A binder for this site on a carboxymuconolactone decarboxylase-like domain-containing protein had to solve a mixed chemical problem. Nonpolar side chains lay among charged residues and exposed backbone, so covering the greasy patches also meant finding partners for the polar groups beside them. All structures and outcomes here came from computation, and experiments might show different effects on binding.

Target sequence: MARIPLIDVATSTETEEHIYKRFPSNLVRGLLRTTPEIANGYLDLGKALSGSPLPPKLREMTILRVGVLTHSPYEWMQHIDIAKLVHVGDKEVIAVKSGEYGKLTDQEAAMLQFVDEVVAKPKATDTFDLALANLGEQGLATVTLLVGHYMMTARFLETLNIDLDKNATSWENA

Starting minibinder sequence: EEDGLSEEEEEELEEIIARLIEAAEQGDAASFIQLFFRARDILGDTNFEEERDFLESLLDEYYRGGGAFQ

Modelled complex:
């Protein structure tokens, strides 16, 4: 149960309802406790990240790995099914859970080692050059920001103790 | 070696594609994902390459258009 009251959809304003419908979820109920501008800004950035040139498979592997590292079952619940649709299969899921990347492609492994360092340290130094070589400048910048976006999301969800949404069956079968 | 879909499977696939397009237009990610998995399952390893390509382009458009979860 959330540590502060989340927005009650049944009694929401027209503005809150419009924003909630952009992504109907307990996450958005929580975001609406800030301001409509903050909630829309969060959703706009998330949409832009989904539309970036970073391949969907790499993006979803990054999101799932951040969820593991930040202990956010919410992010896993939200992403495991779409990840499978974009070809994050059993091999990739095992690697993302364990942090053992030896069976992945060079690009995937270089990216996830970089993701781990970005999460663990204020500055990723050891993994930077290999990630740059494998992702390019735009890919590296996108992954770096994507990691920060999902770390922020995990901290928000866990600090406020926001409950999983009702589609938890995908979480349990991941 | 797969000769094709049964008449029932072809009819179900056509309905699923219509529902996929509707779910995408409505931003209904849960329905989109479930319907997409069902469509892939129906197609399996059949020789319906144009329909498979169309489905995969629908997924790419949906995901890149911000239909994926946050």

At the start, the binder's Ile33, Phe36, Phe37 and Arg40 on helix 2, with Leu59 on helix 3, surrounded the target's Leu85. The binder's Tyr63 lay against target Pro56 and Ile82 and hydrogen bonded to target Arg59 and Glu60. A glycine-rich tail followed, ending in Phe69 and Gln70. Each step below changed the binder and was compared with the best design so far.

## Step 1: Position 70

Q70K gave a poorer predicted binder. The binder's terminal Gln70 had rested against target Phe23, Leu43 and Gly46, while its backbone hydrogen bonded to target His79 and Tyr150. The lysine variant could not be placed reliably on the target. A positive charge may have suited these largely nonpolar surroundings less well than a neutral amide.

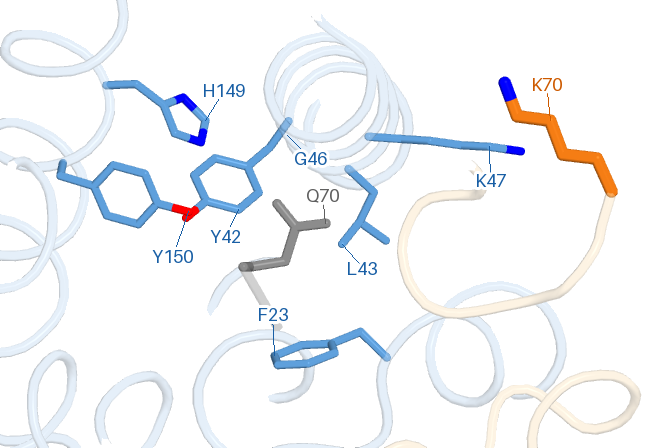
Q70K laid onto the earlier pose near target Phe23, Leu43 and Tyr150, with the old side chain gray, the new one orange and target residues blue. In every panel, a dashed line is a polar contact in that particular model; the text goes by what most predictions agree on, which may be fewer bonds.

## Step 2: Position 69

With F69I, predicted binding was about the same. The tail's Phe69 had leaned on target Ile82, whereas isoleucine met target His79 instead, and binder Arg40 gained a hydrogen bond to target His87. An aromatic ring therefore seemed dispensable here, but phenylalanine was kept.

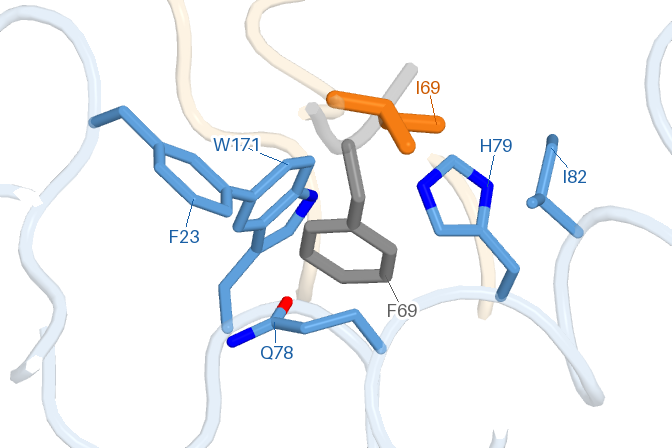
F69I with target Phe23, His79 and Ile82.

## Step 3: Position 70

Q70N made the design a poorer predicted binder, and its placement became uncertain. Asparagine keeps glutamine's amide on a side chain one carbon shorter, so it may have fallen short of target Phe23 and Leu43. Together with the lysine result, this suggested that both length and chemistry mattered.

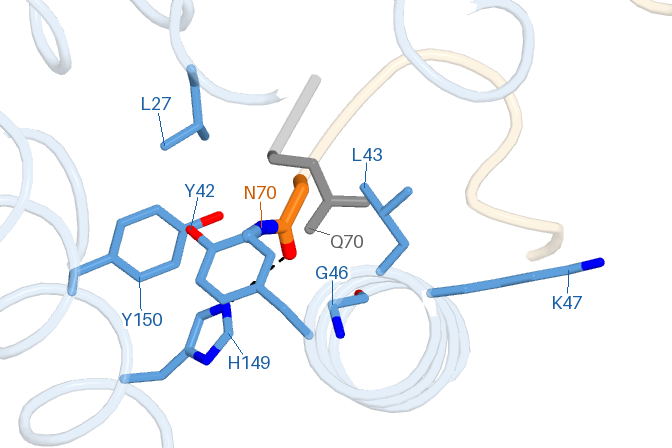
Q70N with target Leu43, Gly46 and Tyr150.

## Step 4: Position 65

G65D left predicted binding essentially unchanged. The tail's Gly65 had only grazed target Lys47, and aspartate formed a salt bridge with it. Exposed charges already interact well with water, which may explain why pairing them brought no net benefit. Glycine stayed.

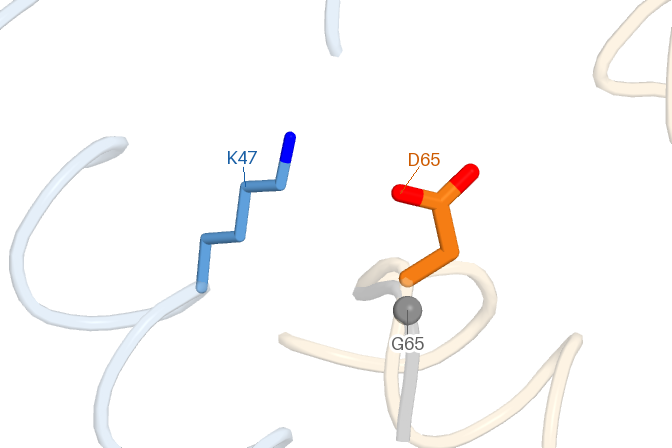
G65D with target Lys47.

## Step 5: Position 40

The R40Y variant was a much poorer predicted binder. On helix 2, Arg40 had both lain against target Leu85 and hydrogen bonded to its backbone. No dependable arrangement emerged with tyrosine. Arginine carries hydrogen bond donors at the end of a flexible stalk, and a rigid ring probably could not do both jobs.

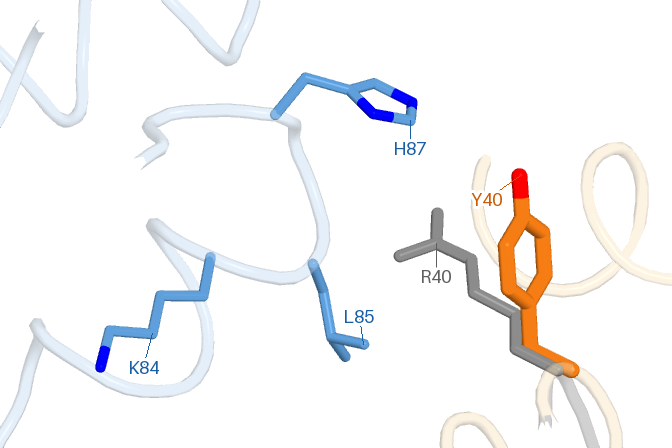
R40Y laid onto the earlier pose, with target Lys84, Leu85 and His87.

## Step 6: Positions 40, 56, 64 and 69

R40P+E56P+R64L+F69Y produced a far poorer predicted binder, with no trustworthy model of the complex. Binder Arg40 and Arg64 had hydrogen bonded to the backbone of target Leu85 and Ser52, respectively. Binder Glu56 had skimmed target His87, and Phe69 had touched target Ile82. Proline interrupts helical hydrogen bonding, so putting one in each of helices 2 and 3 may have damaged the fold, although no replacement could be blamed individually.

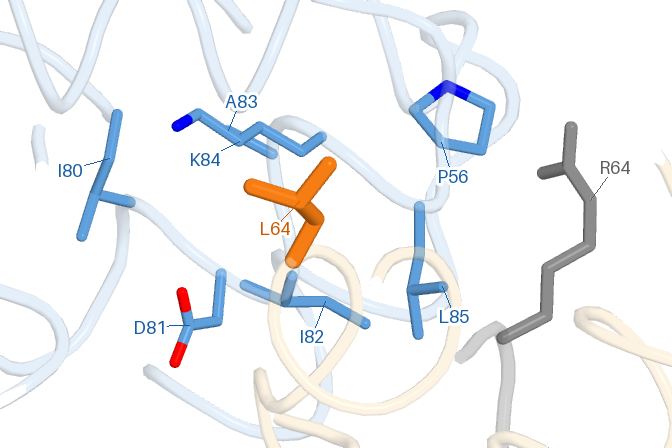
R64L, one of the four replacements, laid onto the earlier pose with target Pro56, Ile82 and Leu85.

## Step 7: Position 36

F36T also yielded a much poorer predicted binder. The binder's Phe36 had formed part of the nonpolar wall around target Leu85, and with threonine the complex could not be modelled with confidence. A short, polar side chain probably left a gap there, and its branching close to the backbone is also unfavorable in a helix.

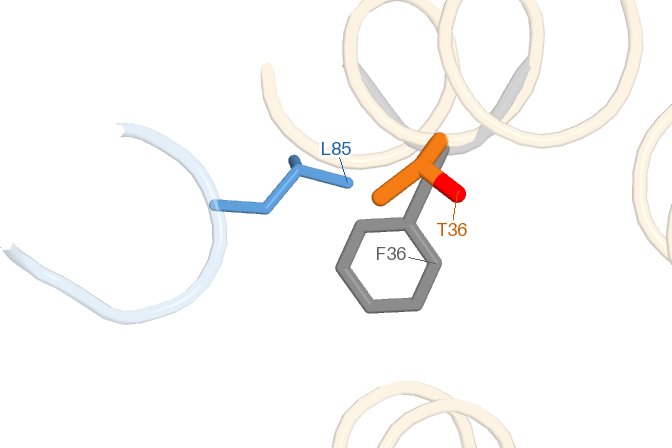
F36T laid onto the earlier pose beside target Leu85.

## Step 8: Position 65

G65Q was a poorer predicted binder. Glycine's contact with target Lys47 had been marginal, and the glutamine variant's position was too uncertain to interpret. Since aspartate had been tolerated, the tail did not strictly need glycine here. Glutamine may have added bulk without a compensating salt bridge.

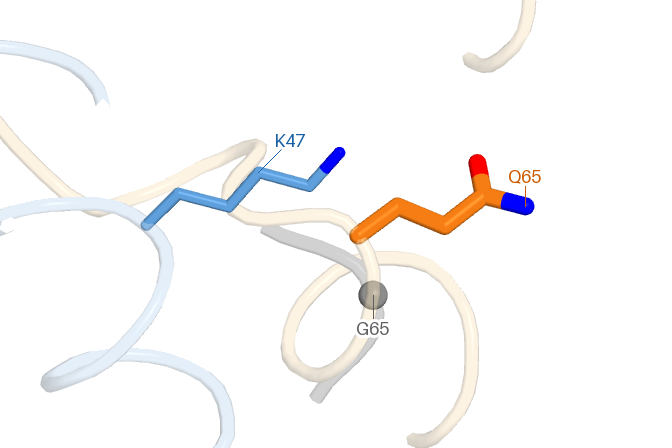
G65Q with target Lys47.

## Step 9: Position 68

A68L gave a better predicted binder and became the best design so far. The tail's Ala68 had made no lasting contact, while leucine reached target Ile82. Binder Tyr63 also gained contact with target Val86, and binder Arg40 hydrogen bonded to target His87. The larger side chain plausibly covered more nonpolar surface and helped its neighbors settle.

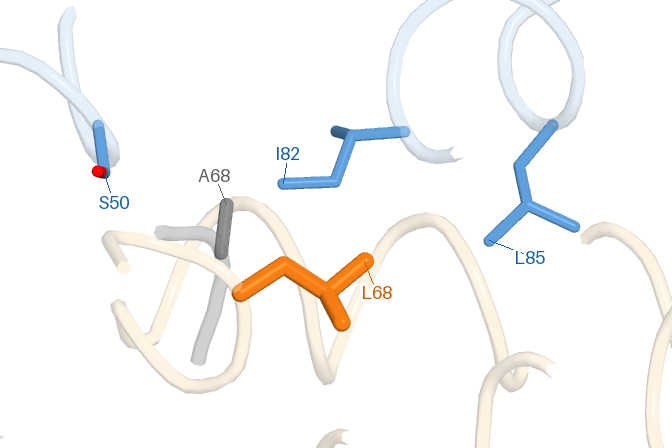
A68L with target Ser50, Ile82 and Leu85.

## Step 10: Position 36

Introducing F36L made the design a far poorer predicted binder. Where phenylalanine had met target Leu85, leucine left the binder without a credible placement. Being nonpolar was evidently not enough. Leucine's shorter, forked side chain may have lacked the reach or shape to fill this space.

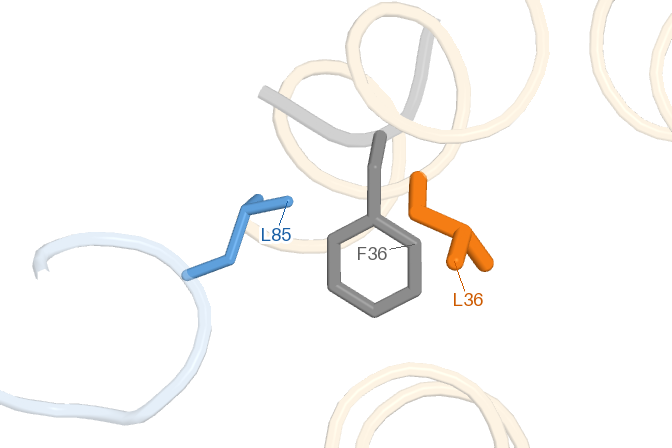
F36L laid onto the earlier pose beside target Leu85.

## Step 11: Position 64

R64M resulted in a poorer predicted binder. Just beyond helix 3, Arg64 had hydrogen bonded to the backbone of target Gly51 and Ser52 and rested on target Pro56. Methionine only lay against Gly51. Binder Phe69 gained contact with target Lys47, but binder Glu56 lost a hydrogen bond it had been making to target His87. The exposed backbone of this target loop probably suited a hydrogen bond donor better than a nonpolar side chain.

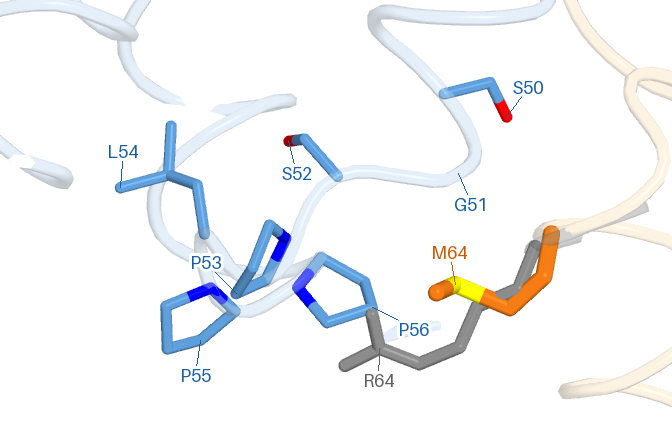
R64M with target Gly51, Ser52 and Pro56.

## Step 12: Positions 37, 56, 59 and 63

The combination F37A+E56A+L59F+Y63R was a much poorer predicted binder and could not be positioned reliably. Binder Phe37 had covered target Asp81, Lys84 and Leu85, Glu56 had bonded to target His87, and Leu59 had adjoined target Leu85. Binder Tyr63 had linked a broad patch, including target Pro56, Ile82 and Val86, with hydrogen bonds to target Arg59 and Glu60. Lost cover, crowding or a new charge near Arg59 could each have contributed, but their effects were not separable.

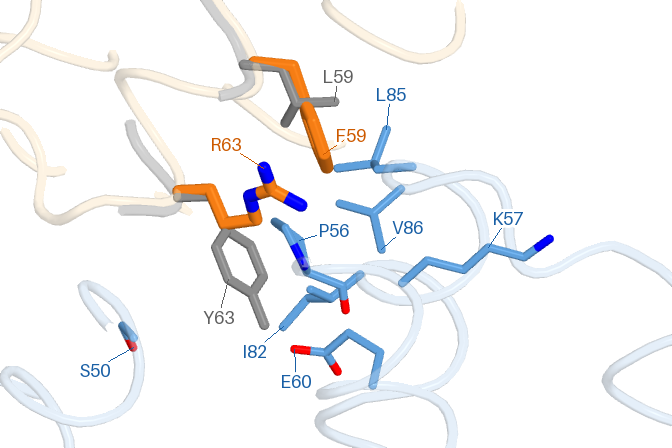
Y63R and L59F laid onto the earlier pose, with target Pro56, Glu60, Ile82 and Leu85.

## Step 13: Position 59

L59Q led to a far poorer predicted binder. From helix 3, Leu59 had joined the cluster around target Leu85, and with glutamine no convincing complex formed in the model. The two side chains are similar in size, so the likely cost was placing a polar amide in a nonpolar cluster.

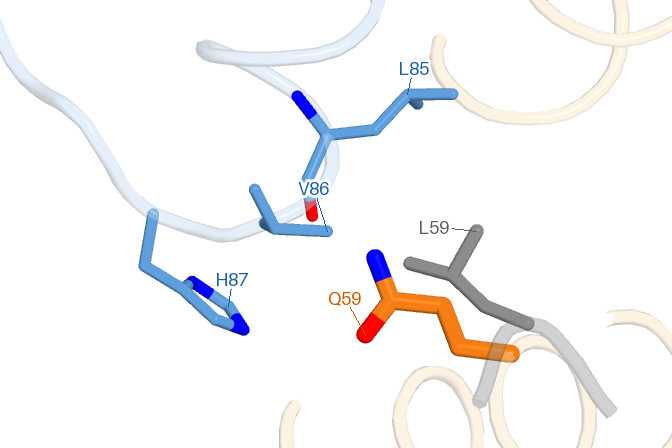
L59Q laid onto the earlier pose, with target Leu85, Val86 and His87.

## Step 14: Position 66

G66S produced a better predicted binder and was carried forward alongside A68L. Gly66 had brushed target Lys47 and Ser50, yet serine made no consistent target contact. Binder Ile33 regained contact with target Asp81 and Ile82, and binder Arg64 settled against target Gly51. Meanwhile, binder Glu56 lost its bond to target His87, and binder Leu68 left Ile82. These exchanges did not clearly explain the gain, though serine may have made the tail less floppy.

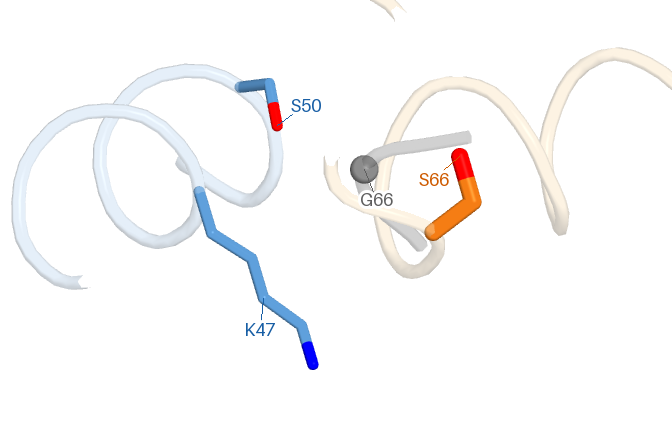
G66S with target Lys47 and Ser50.

## Step 15: Positions 27, 36, 60 and 67

With G27R+F36M+D60L+G67D, the design became a better predicted binder, and all four replacements were kept. The two loop glycines had made only glancing contacts. Now binder Arg27 lay against target Arg22 and Pro24 and hydrogen bonded to the Arg22 backbone, while binder Asp67 formed a salt bridge with Arg22. On helix 3, Leu60 rested on target Pro56, which aspartate had hardly reached, a sensible match for that nonpolar ring. Binder Met36 preserved the contact with target Leu85, perhaps because its long, flexible chain fitted where threonine and leucine had not.

The backbones of binder Gly65 and Ser66 also gained hydrogen bonds to target Ser50, and binder Glu56 recovered its bond to target His87. Binder Arg64 lost its contacts with target Gly51 and Ser52, and binder Tyr63 no longer lay against Ser50. Because the replacements came together, none could be credited alone.

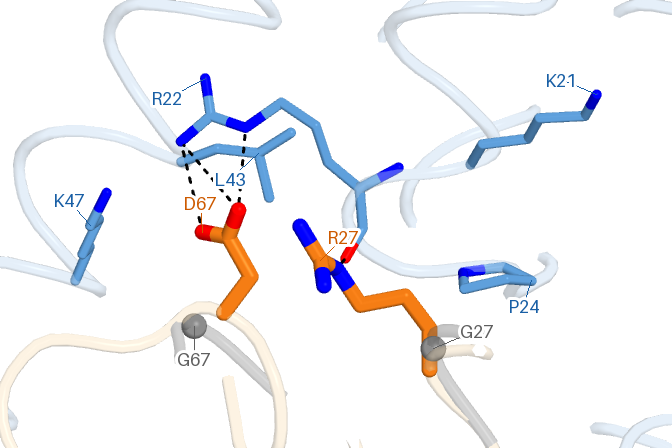
G67D and G27R with target Lys21, Arg22 and Pro24.

## What this target wanted

The best design overall carried G27R+F36M+D60L+G66S+G67D+A68L. It was a far better predicted binder than the starting design, and its interface was modelled with confidence.

Final sequence: EEDGLSEEEEEELEEIIARLIEAAEQRDAASFIQLMFRARDILGDTNFEEERDFLESLLLEYYRGSDLFQ

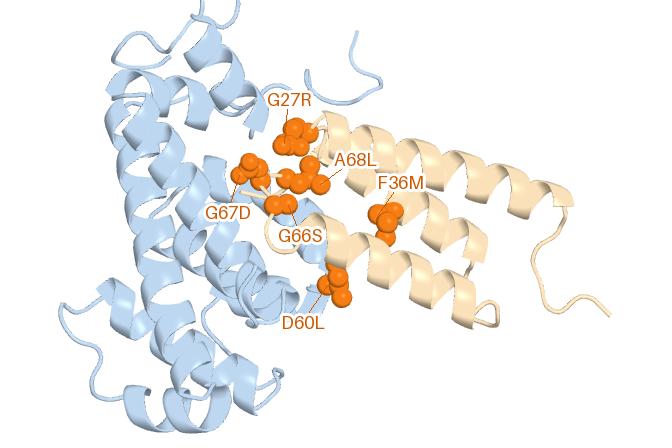
The whole final complex, with the target pale blue, the binder pale orange and side chains that differ from the start as orange spheres.

Above all, the predictions favored a close-fitting enclosure for target Leu85, built from binder positions 33, 36, 37, 40 and 59. This meant Ile33 and Phe37, phenylalanine or methionine at 36, nonpolar leucine at 59, and arginine at 40 to reach the target backbone. Binder Tyr63, never changed alone, spanned the neighboring nonpolar and charged residues, while neutral Gln70 held the tail against target Phe23 and Leu43.

Around that center, the predictions favored leucine at binder position 68 and serine at 66, though neither side chain made a steady target contact in the final model, and they supported keeping arginine at 64. As a group with Met36, they also favored Leu60 against target Pro56, and Arg27 and Asp67 around target Arg22. They argued against shorter or polar substitutes at 36 and 59, tyrosine at 40, methionine at 64, glutamine at 65, lysine or asparagine at 70 and, less certainly, prolines within the helices. An added salt bridge to target Lys47 was not enough by itself to improve predicted binding.